Fitting a helical minibinder to an Rhs-family protein

A sheet of β-strands offers a binder little to enclose. At this site on an Rhs-family protein from Snodgrassella, the strands displayed aliphatic and aromatic side chains, bordered by loops rich in polar and charged groups. The chemical problem was to cover the greasy surface without stranding polar atoms away from water. Every complex described here was modeled, and every binding outcome is a prediction rather than a measurement.

Target sequence: MPPIASYQYDPFGRRISKTVNGETTYYIYSSSGLLAELDQNGRMRVAYGWKPDSDWGTSPLWQANLSEGQNLKNASYHYLISDHLGTPQLAINSTGEQSWKINSDAFGNSELDANNQITMNLRFPGQYYDAETGLSYNYFRDYDAKTGRYIQSDPIGLAGGINTYGYVGGNPLLYLDIYGLSYWGIVY

Starting binder sequence: DSELKIAKDLIKQLKEYADEASDEYKEIVRALNSDIDENPDPSDTYLKVIINFLRQLKEDAEEEAQ

In silico complex, binder last:
Amino acid sequence: MPPIASYQYDPFGRRISKTVNGETTYYIYSSSGLLAELDQNGRMRVAYGWKPDSDWGTSPLWQANLSEGQNLKNASYHYLISDHLGTPQLAINSTGEQSWKINSDAFGNSELDANNQITMNLRFPGQYYDAETGLSYNYFRDYDAKTGRYIQSDPIGLAGGINTYGYVGGNPLLYLDIYGLSYWGIVY
Amino acid sequence: DSELKIAKDLIKQLKEYADEASDEYKEIVRALNSDIDENPDPSDTYLKVIINFLRQLKEDAEEEAQ
């Protein structure tokens, strides 16, 4: 039976919470990306580090996992290694061991490594993977990596491209779309 | 409304510790302050969760100041 899920958003379109089968997660954001995930009791369970003053969602450095009673001082840290777009590919824990790896095609359709020790939900810059739907939250839209398309029409209409569902004009090796509105290239 | 006032008061108290706190702590407090100021009608459930979180941050900050 598929999970029952619901989502809450702020007036600016950021996802402030999701509930999956009665379990709610709350999200806190900075200008550089997702800072923290809280459980429904207000306990921080995940925190993220970003390169200072980086563009939204483009430069993740680490994920900290917190068990009950932990804080950022004694959390489990996982250091992220990303590709040329800023998409995390690998995580290394504090003892130098691989703790998470993902293998993806050009549009982000992916397989997680069978030996992964953690869940890490960051995908293309600005995207957060929702395991309950298989879609990635991308601020103003949701992205389906299996089809390489957004499931909603572009909120800015044809200004974002003539295919209003298309991801980055069909060129995800060179372009990214951090808010789900319009894409821009990484070329020099 | 009364939860909103509690949350804003906790944020004000935590800003008092901001210069002594870690960069991550400062950024979380700043982000929550911005979120609460700019969301005109947050749910009571959301506010109660944020209040619990802010109280935990305050306890952590007070212990580090000891």
């Amino acid at each position: 039976m598929p999970p029952i899920a619901s989502y809450q958003y702020d007036p600016f379109g950021r996802r402030i919470s999701k509930t999956v089968n009665g379990e709610t997660t709350y999200y806190i954001y900075s200008s550089s990306g997702l800072l923290a995930e809280l459980d429904q009791n207000g306990r921080m369970r995940v925190a993220y580090g970003w390169k200072p003053d980086s563009d939204w969602g483009t430069s993740p450095l680490w994920q900290a996992n917190l068990s009950e009673g932990q804080n950022l001082k004694n959390a489990s840290y996982h250091y992220l290694i990303s590709d040329h777009l800023g998409t995390p590919q690998l995580a290394i824990n504090s003892t130098g061991e691989q703790s998470w790896k993902i293998n993806s095609d050009a549009f982000g359709n992916s397989e997680l490594d069978a030996n992964n020790q953690i869940t890490m939900n960051l995908r293309f810059p600005g995207q957060y993977y929702d395991a309950e739907t298989g879609l990635s939250y991308n601020y103003f839209r949701d992205y389906d990596a299996k089809t390489g398309r957004y499931i909603q029409s572009d909120p800015i209409g044809l200004a974002g491209g003539i295919n209003t569902y298309g991801y980055v004009g069909g060129n995800p090796l060179l372009y990214l779309d951090i808010y789900g509105l319009s894409y821009w290239g990484i070329v020099y | 409304d009364s939860e909103l006032k509690i949350a804003k008061d906790l944020i004000k108290q935590l800003k008092e510790y901001a210069d002594e706190a870690s960069d991550e702590y400062k950024e979380i407090v700043r982000a929550l302050n911005s979120d609460i100021d700019e969301n005109p009608d947050p749910s009571d459930t959301y506010l109660k969760v944020i209040i619990n979180f802010l109280r935990q941050l305050k306890e952590d900050a007070e212990e580090e100041a000891q």

The 66-residue binder faced the site with its second and third helices. Each mutant was made from the working design, the best one up to that point. Residues belong to the binder unless identified as the target's.

1. Asn52→Gln lengthened a helix 3 amide that had grazed target Asn41 and Gly42. Introduced into the binder, it left predicted affinity about the same and was not kept. Gln52 hydrogen-bonded to the backbone of target Asn41, while Glu27 lost its hydrogen bond to target Ser30, so gain and loss may have cancelled.

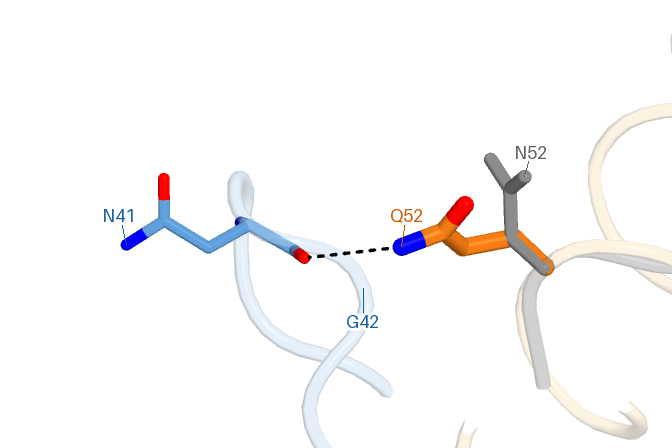
Asn52→Gln beside target Asn41 and Gly42, with the old side chain gray, the new one orange and target residues blue. In every panel, a dashed line is a polar contact in that particular model; the text follows the consensus of the predictions, so the two can differ.

2. Glu27→Met was paired with Asn39→Val. Glu27, on helix 2, had hydrogen-bonded to target Ser30 and rested on target Leu35; the loop residue Asn39 had brushed target Pro11. The mutant behaved as a compromised binder in the model. The binder shifted, placing Met27 against target Leu61 and Trp62, while Val39 only skimmed target Arg14. The new nonpolar contacts apparently did not make up for the move, which also took Leu32 off target Ile28.

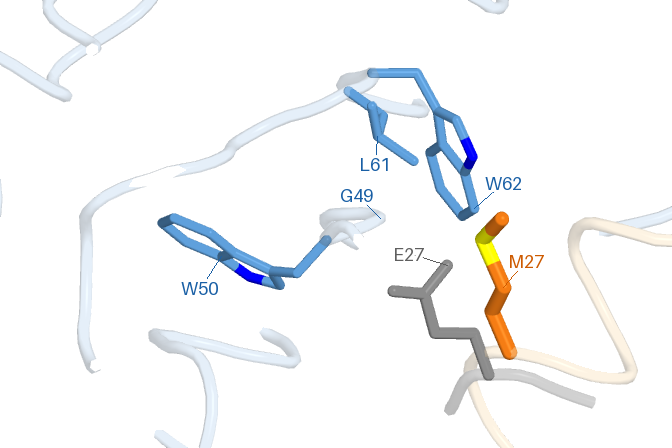
Glu27→Met with target Trp50, Leu61 and Trp62.

3. Leu32→Pro and Asp35→Glu altered two helix 2 residues, the first packed against target Ile28 and the second salt-bridged to target Arg14. Predicted engagement of the target waned sharply, and no reliable binding arrangement emerged. Proline lacks the backbone NH that a helix needs, making it the likelier culprit, though it was not tested alone.

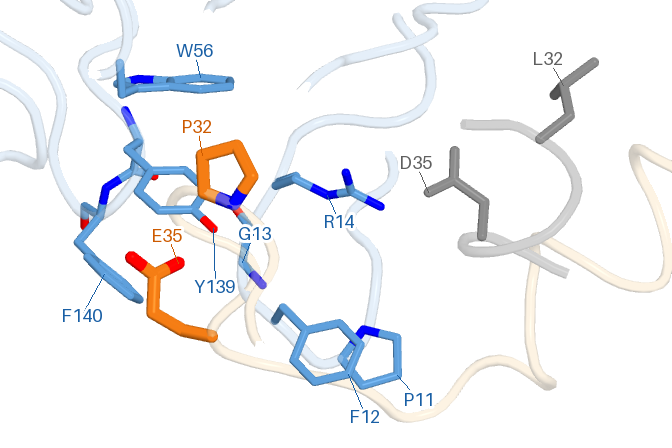
Leu32→Pro and Asp35→Glu near target Pro11, Phe12 and Arg14.

4. Val49→Asn and Phe53→Gln put amides on helix 3, where Val49 had met target Tyr26 and Phe53 had covered target Ile28, Leu38 and Gly42. Per the model, the pair probably impaired recognition severely. The binder could not be placed with confidence. Amides give up favorable hydration when buried, and this largely nonpolar patch presumably offered little in return.

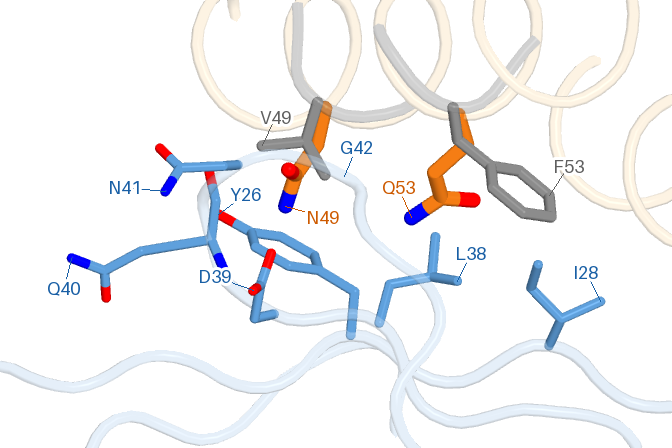
Phe53→Gln and Val49→Asn near target Tyr26, Ile28 and Leu38.

5. Val49→Ile and Phe53→Tyr added a carbon and a hydroxyl, respectively, over that same patch. Set against the working design, the mutant's predicted binding was inferior. Ile49 still met target Tyr26, and Tyr53 lay on target Ile28, Leu38 and Met44, but the binder shifted and Tyr46 left target Tyr26. Either the added bulk or the hydroxyl may have been hard to accommodate.

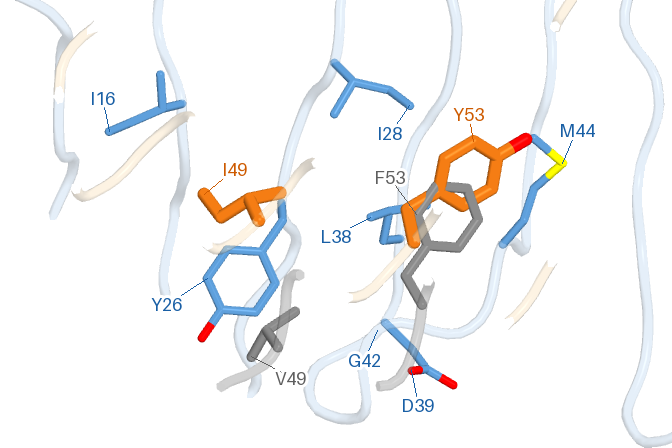
Phe53→Tyr and Val49→Ile with target Tyr26, Ile28, Leu38 and Met44.

6. Ile28→Leu and Asp35→Ile changed a helix 2 contact with target Leu35 and the salt-bridge partner of target Arg14. Predicted recognition improved, and this mutant became the working design. Leu28 reached target Met44 as well as target Leu35, while Ile35 lightly touched target Ile28. Elsewhere, Asn52 bonded to the backbone of target Asn41, and Glu64 paired with target Lys73. Broader nonpolar coverage may have outweighed the lost salt bridge, although neither substitution could be credited alone.

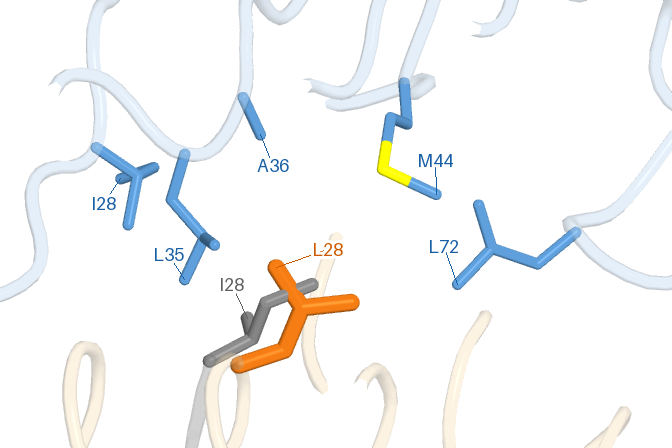
Ile28→Leu with target Ile28, Leu35 and Met44.

7. Asn39→Trp placed an indole in the loop that had brushed target Pro11. On its introduction, computed affinity was essentially conserved, and the working design stood. Trp39 spread over target Asp10, Pro11 and Ile16, and Leu32 regained its contact with target Ile28. The contacts did not explain why this extra coverage brought no clear benefit.

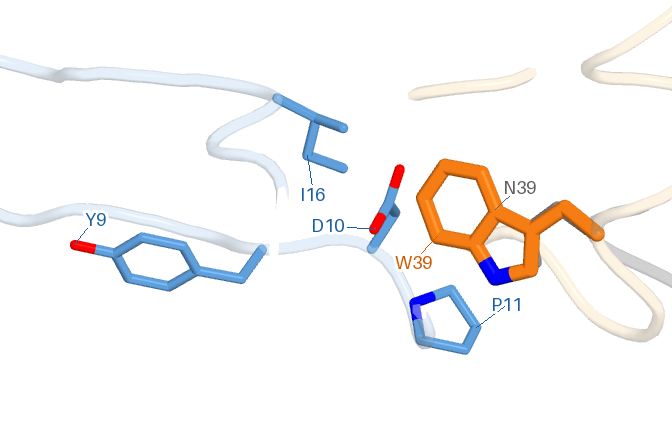
Asn39→Trp with target Asp10, Pro11 and Ile16.

8. Val49→Ala trimmed a side chain resting on target Tyr26. In the model, the mutant behaved much like the working design, and it was not adopted. Ala49 still touched the ring, and Tyr46 gained a hydrogen bond to the backbone of target Tyr27. A single methyl group seemed sufficient here.

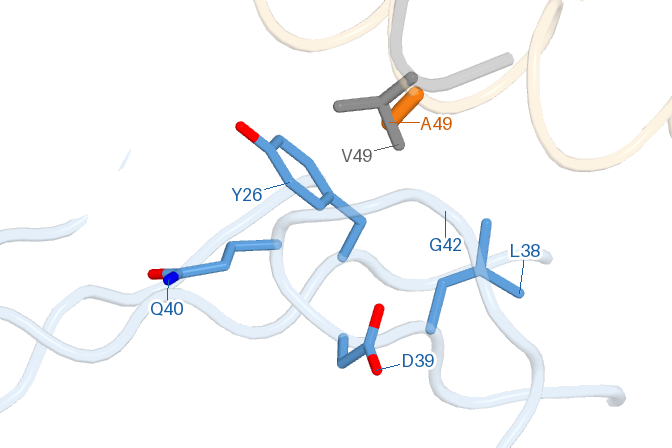
Val49→Ala with target Tyr26 and Leu38.

9. Ala31→Leu came with Gln56→Glu. Ala31, on helix 2, had sat just within reach of target Ile28, Tyr29 and Leu35; Gln56, on helix 3, had hydrogen-bonded to target Arg43. Modeled engagement fell steeply. Leu31 pressed against target Ser30, Leu35 and Trp50, the binder moved, and Leu28 lost target Met44. Despite its complementary charge, Glu56 only grazed target Arg43. The leucine may have wedged the helix out of position.

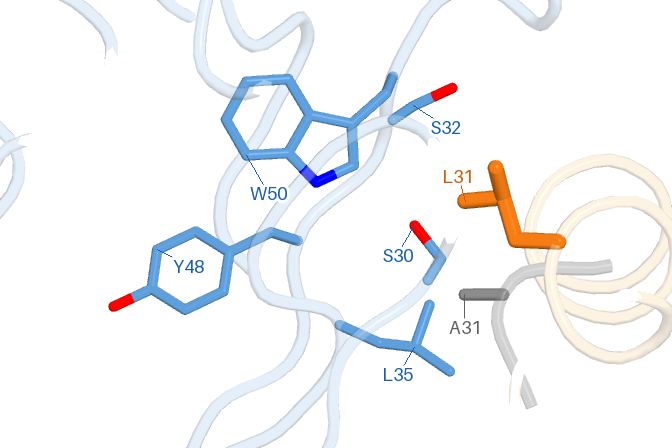
Ala31→Leu with target Ser30, Leu35 and Trp50.

10. Ile35→Val and Asn52→His changed the light contact with target Ile28 and the hydrogen bond to the backbone of target Asn41. According to the model, they probably impaired recognition. Val35 packed against target Ile28, and His52 bonded to the backbone of target Gly42 instead. The binder also shifted, separating Leu28 from target Met44 and Tyr46 from target Tyr26, losses that plausibly outweighed the local gains.

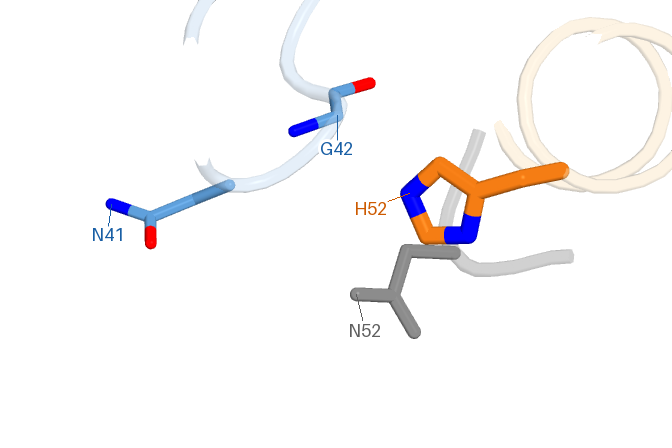
Asn52→His with target Asn41 and Gly42.

11. Ala21→Val enlarged a residue in the loop before helix 2 that had no consistent contact with the target. Compared with the working design, its predicted binding was superior, and it was carried forward. Val21 made no lasting contact either, but nearby Tyr25 now packed against target Leu72. The effect was presumably indirect, perhaps through repositioning the start of the helix.

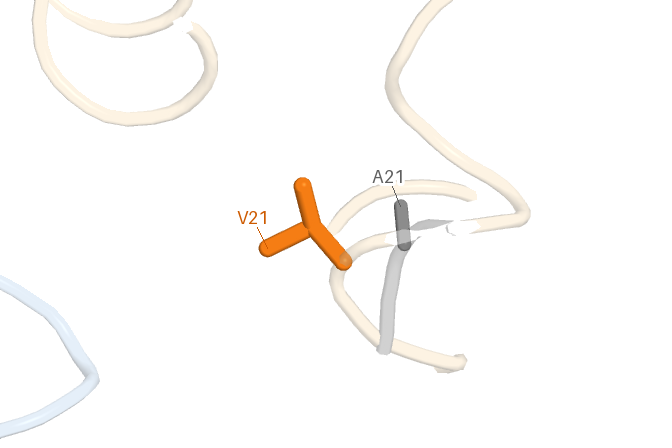
Ala21→Val, with no target residue close enough to be drawn.

12. Ala31→Lys and Ile50→Ala altered two residues, on helices 2 and 3, that had both lightly touched target Ile28. Predicted recognition was far poorer than in the working design, with no dependable placement of the binder. As in mutant 9, position 31 may have lacked room for a large side chain, although shortening Ile50 could also have loosened the binder's own core.

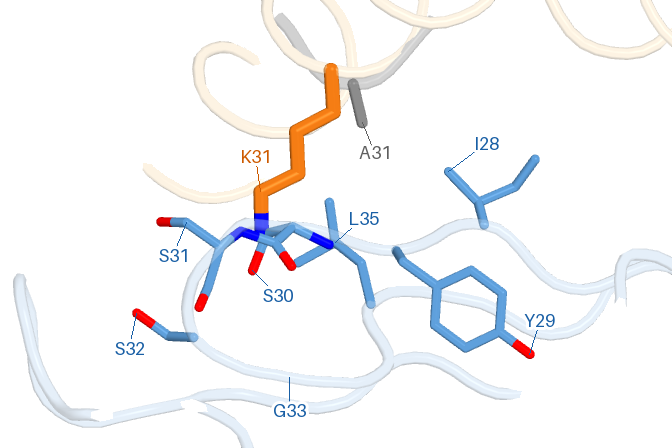
Ala31→Lys near target Ile28, Tyr29, Ser30 and Leu35.

13. Thr45→Asp added a charge early in helix 3, where threonine had skimmed target Tyr26. The substitution left predicted affinity roughly unchanged and was not retained. Asp45 made the same glancing contact, suggesting that its carboxylate could stay in water at the rim of the interface.

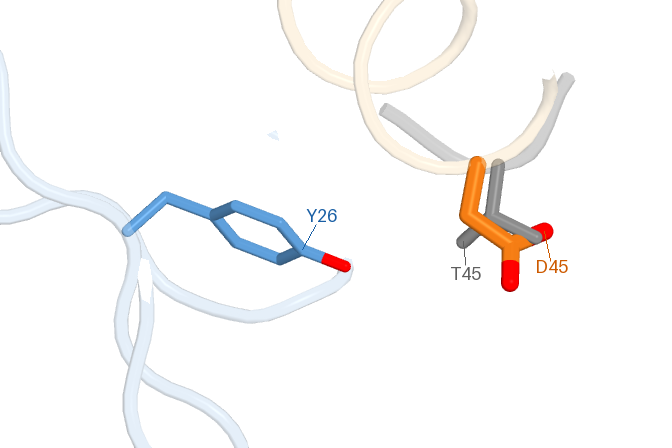
Thr45→Asp beside target Tyr26.

14. Glu38→Ile and Asp60→Trp replaced two acids: Glu38, on helix 2, had brushed target Phe12, and Asp60, on helix 3, had rested against target Asn71. The mutant behaved as a badly compromised binder in the model. The binder shifted, with Ile38 on target Tyr29, Ser30 and Ser31, and Trp60 on target Met44, Leu66, Asn71 and Leu72. Gln56 lost its hydrogen bond to target Arg43. The new hydrophobic groups may have drawn the binder into a poorer overall fit.

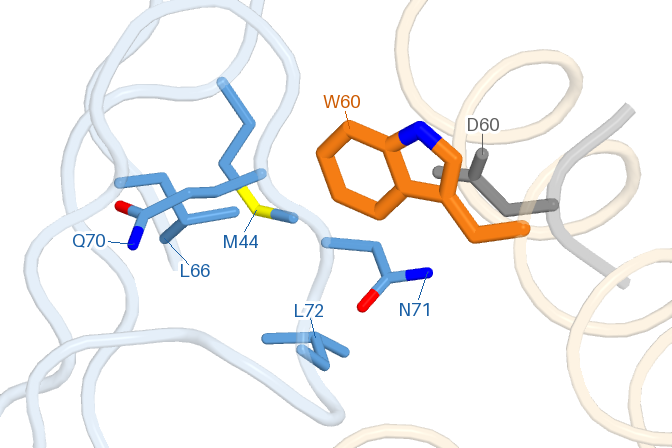
Asp60→Trp with target Met44, Leu66, Asn71 and Leu72.

15. Glu24→Asp shortened a helix 2 side chain lying on target Trp62, and Tyr46→Arg replaced a helix 3 ring packed against target Ile16 and Tyr26. Predicted engagement dropped greatly. Asp24 kept its partner, whereas Arg46 retained only target Ile16. Trading an aromatic ring for a flexible cation over nonpolar residues was the likelier cost, though the two changes were not separated.

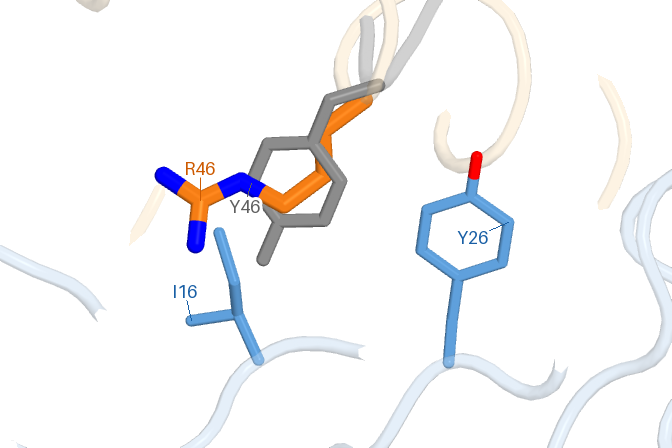
Tyr46→Arg with target Ile16 and Tyr26.

16. Asn39→Trp and Val49→Ala were combined, replacing residues that had rested on target Pro11 and Tyr26, respectively. Per the model, the pair probably enhanced recognition, and both were kept. Trp39 covered target Asp10, Pro11 and Ile16, and Ala49 stayed on target Tyr26. Tyr46 gained target Ile28 and a hydrogen bond to the backbone of target Tyr27. Each substitution had been neutral alone, before Val21 was present, so small benefits may have added up or depended on that background.

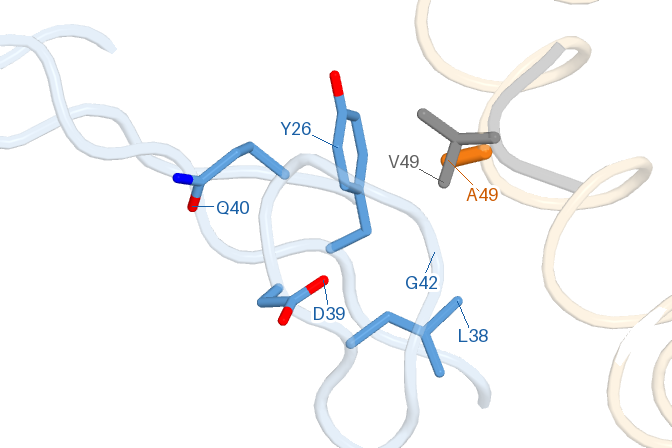
Val49→Ala with target Tyr26, Leu38 and Gly42.

Mutant 16 was the best design overall, carrying Ala21→Val, Ile28→Leu, Asp35→Ile, Asn39→Trp and Val49→Ala. Its interface was modeled with confidence, and its predicted binding was far better than that of the starting binder.

Final binder sequence: DSELKIAKDLIKQLKEYADEVSDEYKELVRALNSIIDEWPDPSDTYLKAIINFLRQLKEDAEEEAQ

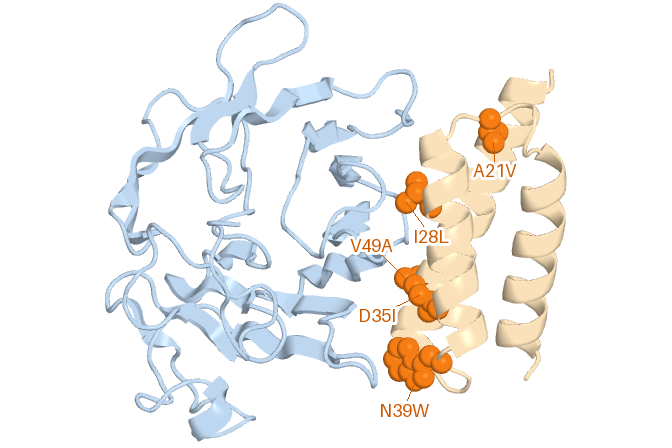
The final complex, with the target pale blue, the binder pale orange and the side chains that differ from the start as orange spheres.

For this target, the predictions favored closely fitted nonpolar side chains over the strands. From helix 2, Leu28 covered target Leu35 and Met44, while Leu32 and Ile35 met target Ile28. From helix 3, Phe53 covered target Leu38 and Met44, and Tyr46 spanned target Ile16, Tyr26 and Ile28. The favored combination also had a large aromatic at 39 over target Pro11, a small residue at 49 against target Tyr26, and valine at 21, away from the interface.

Polar side chains suited the surrounding loops: Asn52 bonded to the backbone of target Asn41, Gln56 to target Arg43, and Glu64 to target Lys73, while Asp60 rested on target Asn71. The original salt bridge to target Arg14 appeared dispensable.

The predictions disfavored proline within helix 2, large residues at 31, arginine at 46, amides or added bulk at 49 and 53, and hydrophobic replacements for the acids at 27, 38 and 60. Because these all came from paired substitutions, each is a caution rather than an isolated effect. Every mutant that shifted the binder was predicted to bind worse, even where it made attractive new contacts.